The surface this binder covers is a patch of strands and loops on a tail protein from a viral metagenome, where acidic side chains lie among aromatic ones. The binder is a nanobody, numbered sequentially along its chain.

Target, possibly one domain of the protein: MANYDVTKGAGAIAELDFNRMFCARIPIVVADIIASDATLTAAGKIAASDVIRLWDVPAMTVLYPCFAFLKIVTAGTAGGTVNVGIAGSTEMFSGVSIATANVIHSVEDSATWGTDNYGGYEFESTDTIDITFVADETVGSFILFIPGCTSD

Starting binder: QVQLQESGGGLVQAGGSLRLSCAASRSLARVRSRNWYRQPPGMQRELVATIDRYDDTDYADSVKGRFTISRDRARNTVYLQMNSLKPEDTGVYYCNANGYDYKYGGYKDYWGQGTQVTVSS

Structure prediction before any mutation:
């Protein structure tokens, strides 16, 4: 059995390309969302089961939902929870608490941990990352971080 | 769950044209291919056109030069432009996607419900 080493030969040298890797940072401020939309402003709240579209992800982008995290900067309503995912789904978080400030959730905190496949998600088409508020919310601020990679 | 919906079928005279659309309800992950199949009356479903993840296309011999598959990634829609239609092109046209299903944990085929195309003499 022989090993072949092409690490120092012509035509087989790995390259680092730091320009393709990123971590999206998405601030989510409930009061600002309410103020940004006439219907929400009139209601004075984000209603239970409302879905907020946070980011239009370009086609052929790869995200890594398995490494997402959600920081609770200021608390939402007591007992409040959110879902975070693609097109209104839960690929990153299902039912995670927003009720305690200064908490950082990783995907292990999701109610669907161990039942969903969190591998890399290559977008065939443009689609959205969404947050769904399970209960009515008038307060709170959060930051969503999603690692990804641009593909060619 | 991902849903595929065809539209654009109908009745057309021989020599005419139709454009079929297949809208997906959300972006599919790690798509291997998007496809059009057809089922002529009393026959088995057959592959008509395919477009892979890199927009490379392939066609059944019976439709080459007449049909064109394309994709609009911004609208999550795949099209089949059908020109110079013949009575033999009559059938139910189905869109299909082969992509990774995160809850299933593997590659899966997704099918639309089909749209009828009828080409009269």
């Amino acid at each position: 059995m022989a090993n072949y080493d092409v690490t120092k030969g012509a035509g087989a040298i790995a390259e680092l390309d730091f320009n393709r890797m990123f971590c999206a940072r998405i601030p989510i401020v409930v009061a600002d969302i309410i103020a940004s939309d006439a219907t929400l402003t009139a209601a004075g709240k984000i209603a239970a089961s409302d879905v907020i579209r946070l980011w239009d992800v370009p086609a052929m982008t790869v995200l890594y939902p398995c490494f997402a995290f959600l920081k609770i900067v200021t608390a939402g309503t007591a007992g409040g929870t959110v879902n975070v995912g693609i097109a209104g789904s839960t690929e990153m978080f299902s039912g995670v608490s927003i009720a305690t400030a200064n908490v950082i959730h990783s995907v292990e905190d999701s109610a669907t941990w161990g039942t969903d496949n969190y591998g890399g998600y290559e977008f065939e088409s443009t689609d959205t990352i969404d947050i769904t508020f399970v209960a009515d919310e008038t307060v709170g601020s959060f930051i969503l971080f999603i690692p990804g990679c641009t593909s060619d | 769950q991902v849903q595929l919906q065809e539209s654009g079928g109908g009745l057309v005279q021989a020599g005419g044209s139709l454009r079929l659309s297949c809208a997906a309800s959300r972006s599919l992950a790690r798509v291997r291919s998007r496809n059009w199949y057809r089922q002529p009356p009393g026959m088995q479903r057959e592959l008509v056109a395919t477009i892979d993840r890199y927009d490379d296309t392939d066609y059944a011999d019976s439709v080459k030069g007449r049909f064109t598959i394309s994709r609009d990634r911004a609208r999550n829609t795949v099209y089949l432009q059908m020109n110079s239609l013949k009575p033999e092109d009559t059938g139910v046209y189905y869109c299909n996607a082969n992509g990774y299903d995160y809850k299933y944990g593997g590659y899966k085929d997704y099918w639309g419900q089909g749209t009828q195309v009828t080409v009269s003499s």

All structures and outcomes here are computed, not measured, and real binding may differ. Each variant is built on and compared with the reference, the best design so far.

## Variant 1: positions 27 and 102

Does the binder grip more tightly with serine 27 to glutamine in CDR1 and tyrosine 102 to leucine in CDR3?

Prediction: no, binding is weaker. Ser27 hydrogen-bonds to the backbone of target Glu124 and Ser125, while Tyr102 lies against target Asn117, Tyr118 and Tyr121. The variant has no reliable pose, and either swap could be responsible.

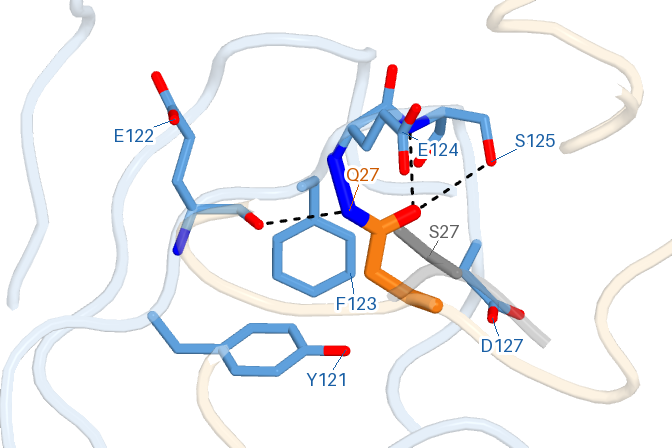
Serine 27 to glutamine near target Glu124, Ser125 and Asp127, with the old side chain gray, the new orange and target residues blue. Only one of the repeated predictions is pictured each time, with dashes for its possible hydrogen bonds; some don't hold up in repeat predictions, and the text doesn't count them.

## Variant 2: position 31

True or false: valine 31 to histidine, in CDR1, would boost affinity.

Prediction: false, affinity goes down. Val31 rests against target Glu124, and with histidine the binder cannot be placed confidently. The larger, polar ring may fit this spot poorly.

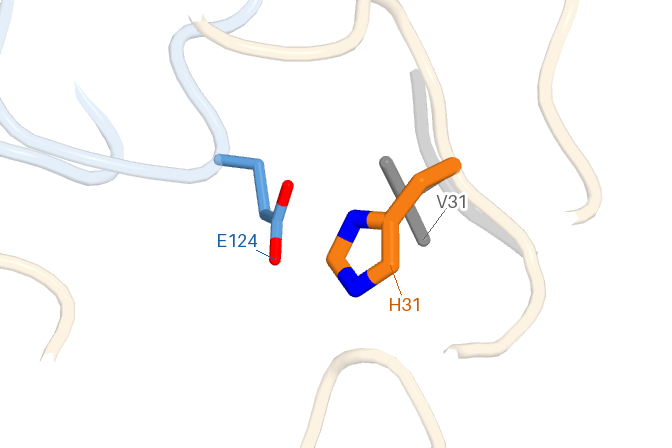
Valine 31 to histidine beside target Glu124.

## Variant 3: position 28

Does leucine 28 to lysine, in CDR1, cost us anything?

Prediction: yes, it loses binding. Leu28 makes a backbone-to-backbone hydrogen bond with target Glu124. Lysine could offer the same bond, yet no dependable pose emerges, so the contacts leave the loss unexplained.

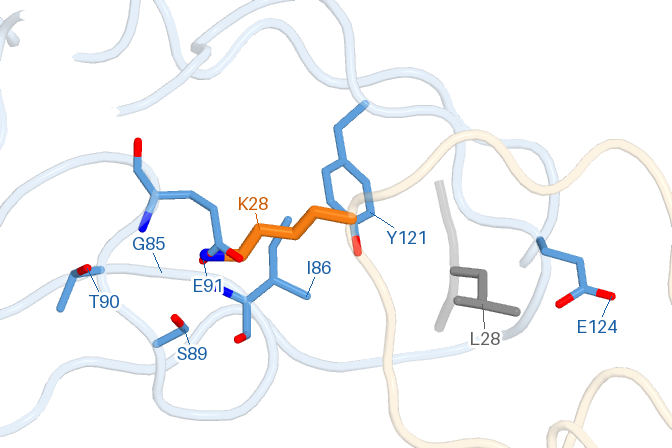
Leucine 28 to lysine, laid onto the earlier pose, near target Glu91, Tyr121 and Glu124.

## Variant 4: positions 27 and 29

Would serine 27 to valine with alanine 29 to tyrosine, both in CDR1, be a step backward?

Prediction: yes, binding worsens, and the pose becomes uncertain. Valine lacks Ser27's hydrogen-bonding hydroxyl, and tyrosine adds bulk where Ala29 meets target Tyr121. Either might unseat the loop.

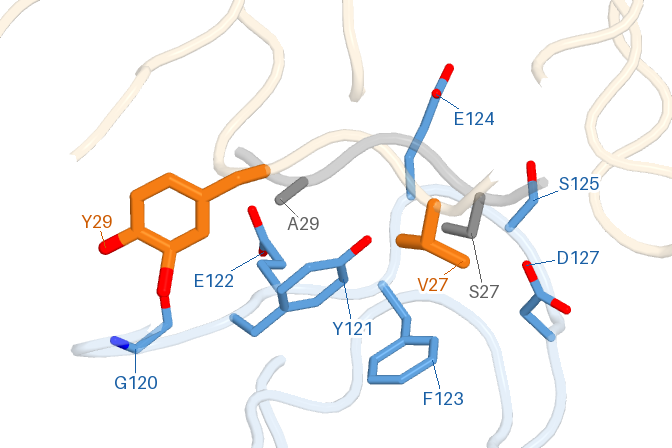
Serine 27 to valine and alanine 29 to tyrosine along target Gly120 to Ser125.

## Variant 5: positions 28 and 105

What is the verdict on leucine 28 to asparagine with glycine 105 to tyrosine?

Prediction: detrimental. In the reference, Leu28 bonds to target Glu124 through its backbone, and Gly105 in CDR3 only grazes target Asn117. With no trustworthy pose, the contacts cannot tell us which swap matters.

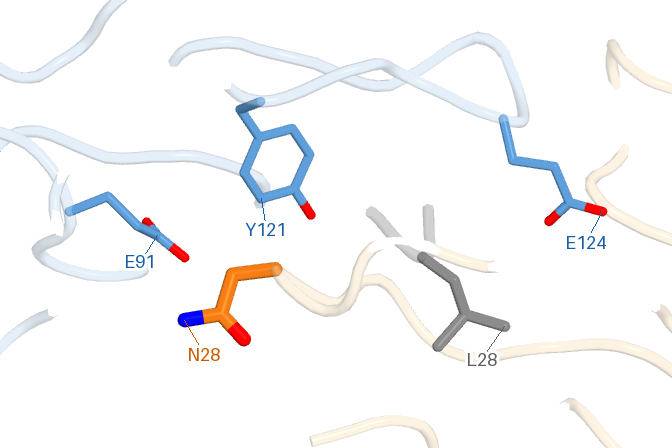
Leucine 28 to asparagine, laid onto the earlier pose, near target Glu91, Tyr121 and Glu124.

## Variant 6: position 28

Does leucine 28 to valine give a tighter binder than the reference?

Prediction: yes, it binds more tightly. Val28 keeps the backbone bond to target Glu124, and the binder's framework Arg71 now packs against that glutamate as well as pairing with its charge. Valine is compact and favors an extended backbone, which may steady the loop. This variant becomes the reference.

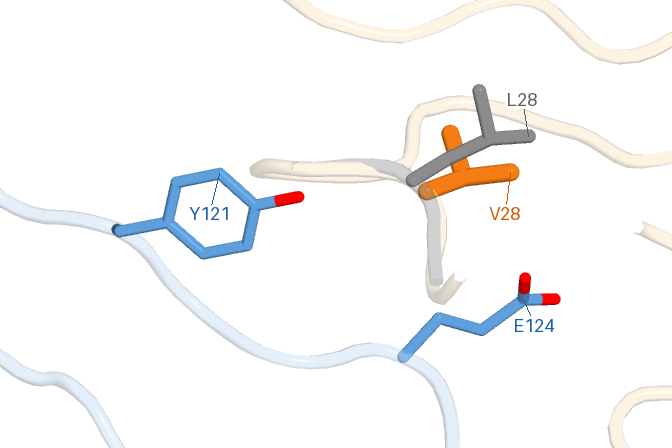
Leucine 28 to valine near target Tyr121 and Glu124.

## Variant 7: positions 31 and 103

True or false: valine 31 to glycine with lysine 103 to tyrosine would raise affinity.

Prediction: false, affinity falls sharply, and no convincing pose remains. Glycine removes the side chain touching target Glu124. Tyrosine removes a CDR3 positive charge that only brushes target Thr90 and Asp116. Their effects cannot be separated.

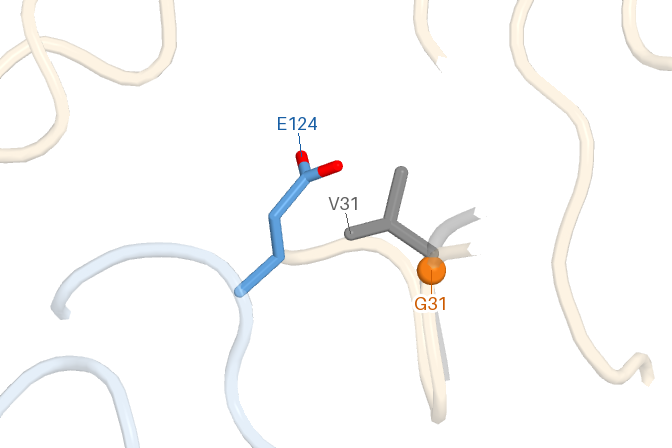
Valine 31 to glycine beside target Glu124.

## Variant 8: positions 31 and 53

Do we pay anything for valine 31 to proline with arginine 53 to tyrosine?

Prediction: yes, much binding is lost, along with a credible pose. Proline constrains the backbone where Val31 meets target Glu124, and tyrosine cannot replace the salt bridge from Arg53, in CDR2, to target Glu122. Both could contribute.

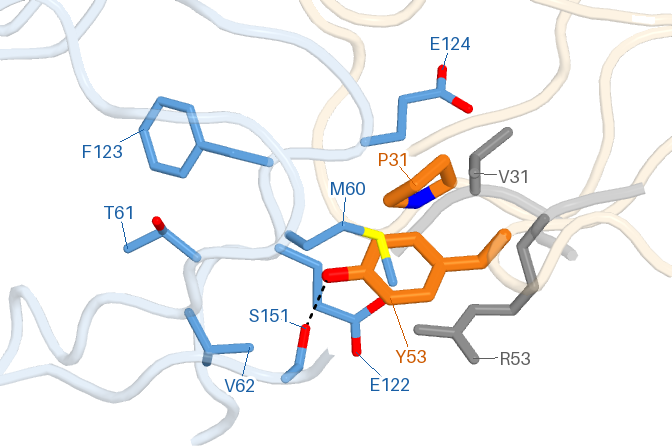
Arginine 53 to tyrosine and valine 31 to proline near target Met60, Glu122 and Glu124.

## Variant 9: position 26

Would arginine 26 to phenylalanine, in CDR1, set this binder back?

Prediction: yes, binding worsens greatly. Arg26 forms a salt bridge with target Glu91, packs against Ile86, and hydrogen-bonds to Tyr121 and the Ile86 backbone. Phenylalanine offers neither charge nor side-chain hydrogen bonds, which may be why the binder finds no clear pose.

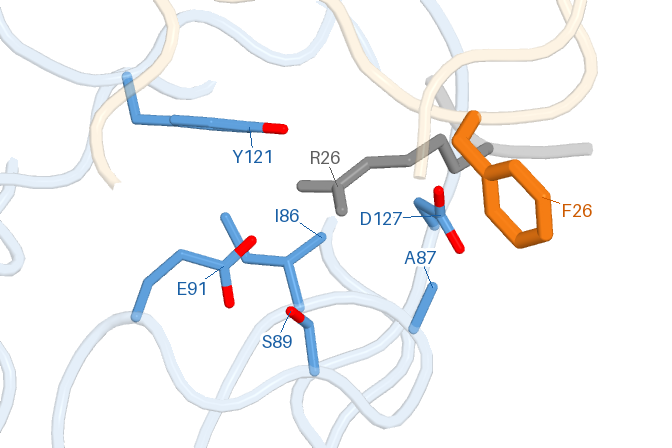
Arginine 26 to phenylalanine near target Ile86, Glu91 and Tyr121.

## Variant 10: positions 26 and 102

How should we judge arginine 26 to lysine with tyrosine 102 to phenylalanine?

Prediction: beneficial. Lys26 gives up arginine's hydrogen bonds but keeps the salt bridge to target Glu91 and lies against Ile86 and Ala87. Phe102 loses the bond to the target's Gly120 backbone while still covering Asn117, Tyr118, Gly119 and Tyr121. Charge and packing thus seem more important than those bonds, though neither swap can claim the gain. Both enter the reference.

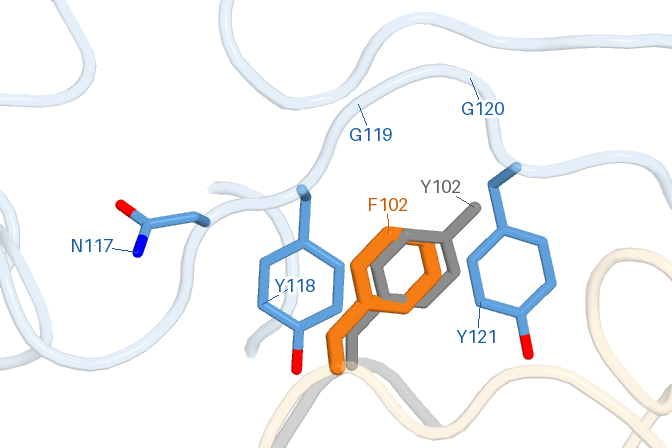
Tyrosine 102 to phenylalanine against target Asn117 to Tyr121.

## Variant 11: positions 27 and 29

Is binding tighter with serine 27 to glutamine and alanine 29 to phenylalanine?

Prediction: no, it is far weaker, and the pose is unresolved. Ser27 nestles against target Ser125 and Asp127, and Ala29 against Tyr121. Enlarging both may crowd a closely fitting loop.

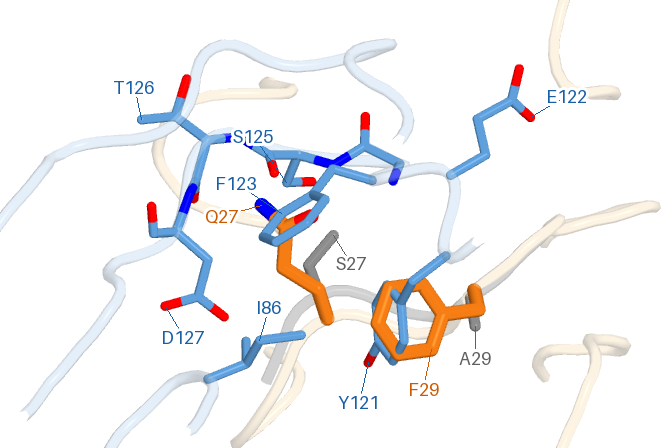
Serine 27 to glutamine and alanine 29 to phenylalanine, laid onto the earlier pose, along target Tyr121 to Asp127.

## Variant 12: positions 27 and 28

True or false: serine 27 to glycine with valine 28 to isoleucine would improve affinity.

Prediction: false, affinity drops steeply, with no secure placement. Glycine removes the hydroxyl that reaches the backbone of target Glu124 and Ser125, and may loosen the loop. Isoleucine could keep Val28's backbone bond but adds bulk, so it cannot be excused.

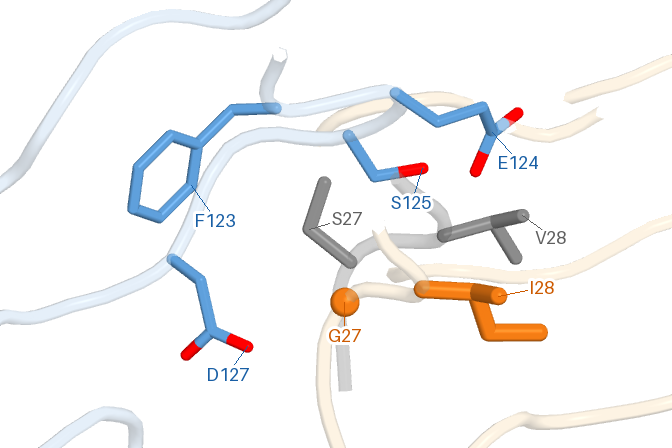
Serine 27 to glycine and valine 28 to isoleucine near target Phe123, Glu124, Ser125 and Asp127.

## Variant 13: position 27

Does serine 27 to threonine cost us any binding?

Prediction: no, it gains binding. Thr27 keeps serine's bonds to the backbone of target Glu124 and Ser125, and its own backbone still bonds to Tyr121 and Asp127. It also adds packing against Tyr121 and Phe123. The extra methyl probably fills space while the hydroxyl carries on its work. The reference now includes Thr27.

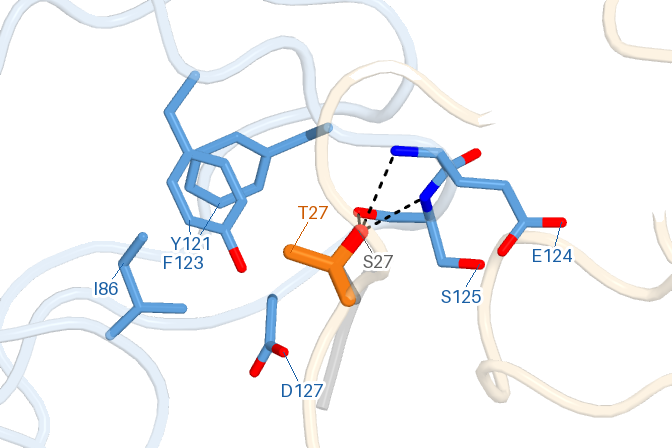
Serine 27 to threonine among target Tyr121, Phe123, Ser125 and Asp127.

## Variant 14: positions 29 and 102

Would alanine 29 to asparagine with phenylalanine 102 to alanine be a step backward?

Prediction: no, a step forward for binding. Asn29 keeps alanine's contact with target Tyr121, reaches Tyr118 and hydrogen-bonds to the Glu122 backbone. Ala102 gives up target Gly119 and Tyr121, but touches Asp116 and Tyr118, bonding to the latter through its backbone. Binder Arg30 loses a bond to the target's Gly120 backbone. Removing the ring may make room for asparagine, though neither swap is tested alone. Both join the reference.

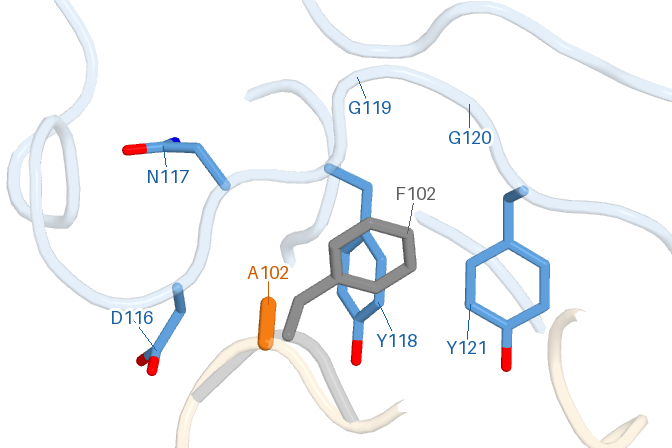
Phenylalanine 102 to alanine near target Asp116, Tyr118 and Tyr121.

## Variant 15: positions 31 and 53

And the verdict on valine 31 to isoleucine with arginine 53 to tyrosine?

Prediction: strongly detrimental, with the pose in doubt. Isoleucine enlarges the side chain beside target Glu124, and tyrosine again forfeits the salt bridge to target Glu122. The lost charge is a plausible cause, but position 31 has been sensitive too.

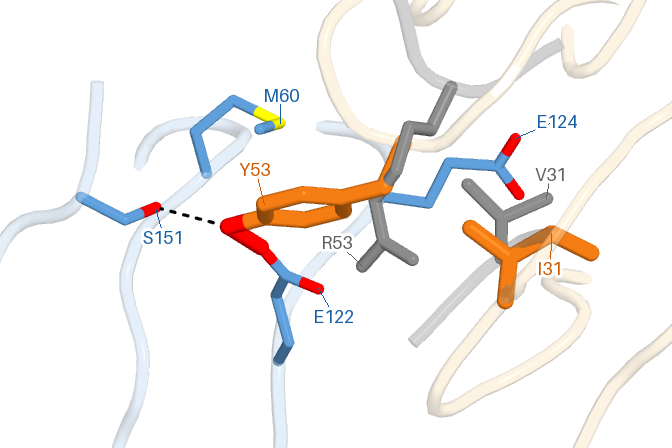
Arginine 53 to tyrosine and valine 31 to isoleucine near target Met60, Glu122 and Glu124.

## What this target wants

The best design is variant 14, carrying Lys26, Thr27, Val28, Asn29 and Ala102. Its interface is modelled confidently, and it is predicted to bind far better than the start.

Final binder: QVQLQESGGGLVQAGGSLRLSCAASKTVNRVRSRNWYRQPPGMQRELVATIDRYDDTDYADSVKGRFTISRDRARNTVYLQMNSLKPEDTGVYYCNANGYDAKYGGYKDYWGQGTQVTVSS

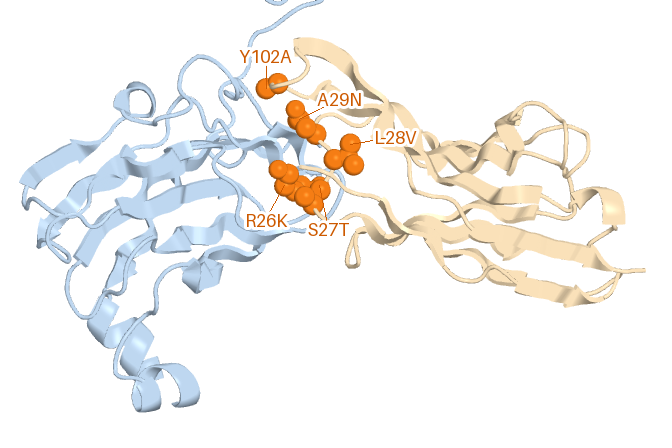
The final complex, with the target pale blue, the binder pale orange and changed side chains as orange spheres.

The predictions favor a CDR1 fitted closely along target Tyr121 to Asp127, with backbone bonds from binder Val28 and Arg30. They prefer a small hydroxyl-bearing side chain at 27, ideally threonine, and valine at 28 and 31. Asparagine at 29 does well alongside alanine at 102, so that CDR3 position need not be aromatic.

They also favor positive charges facing the target's glutamates: binder Lys26 at Glu91, Arg53 at Glu122, and Arg34 and Arg71 at Glu124. Framework Arg73 and Asn76 add hydrogen bonds around target Ser125. Arg34 and these framework residues are never swapped, so their importance is inferred from contacts.

The clearest things to avoid are phenylalanine at 26, lysine at 28 and histidine at 31. Losing the hydroxyl at 27, putting a ring at 29 and replacing Arg53 also accompany weaker predicted binding, though only in paired swaps.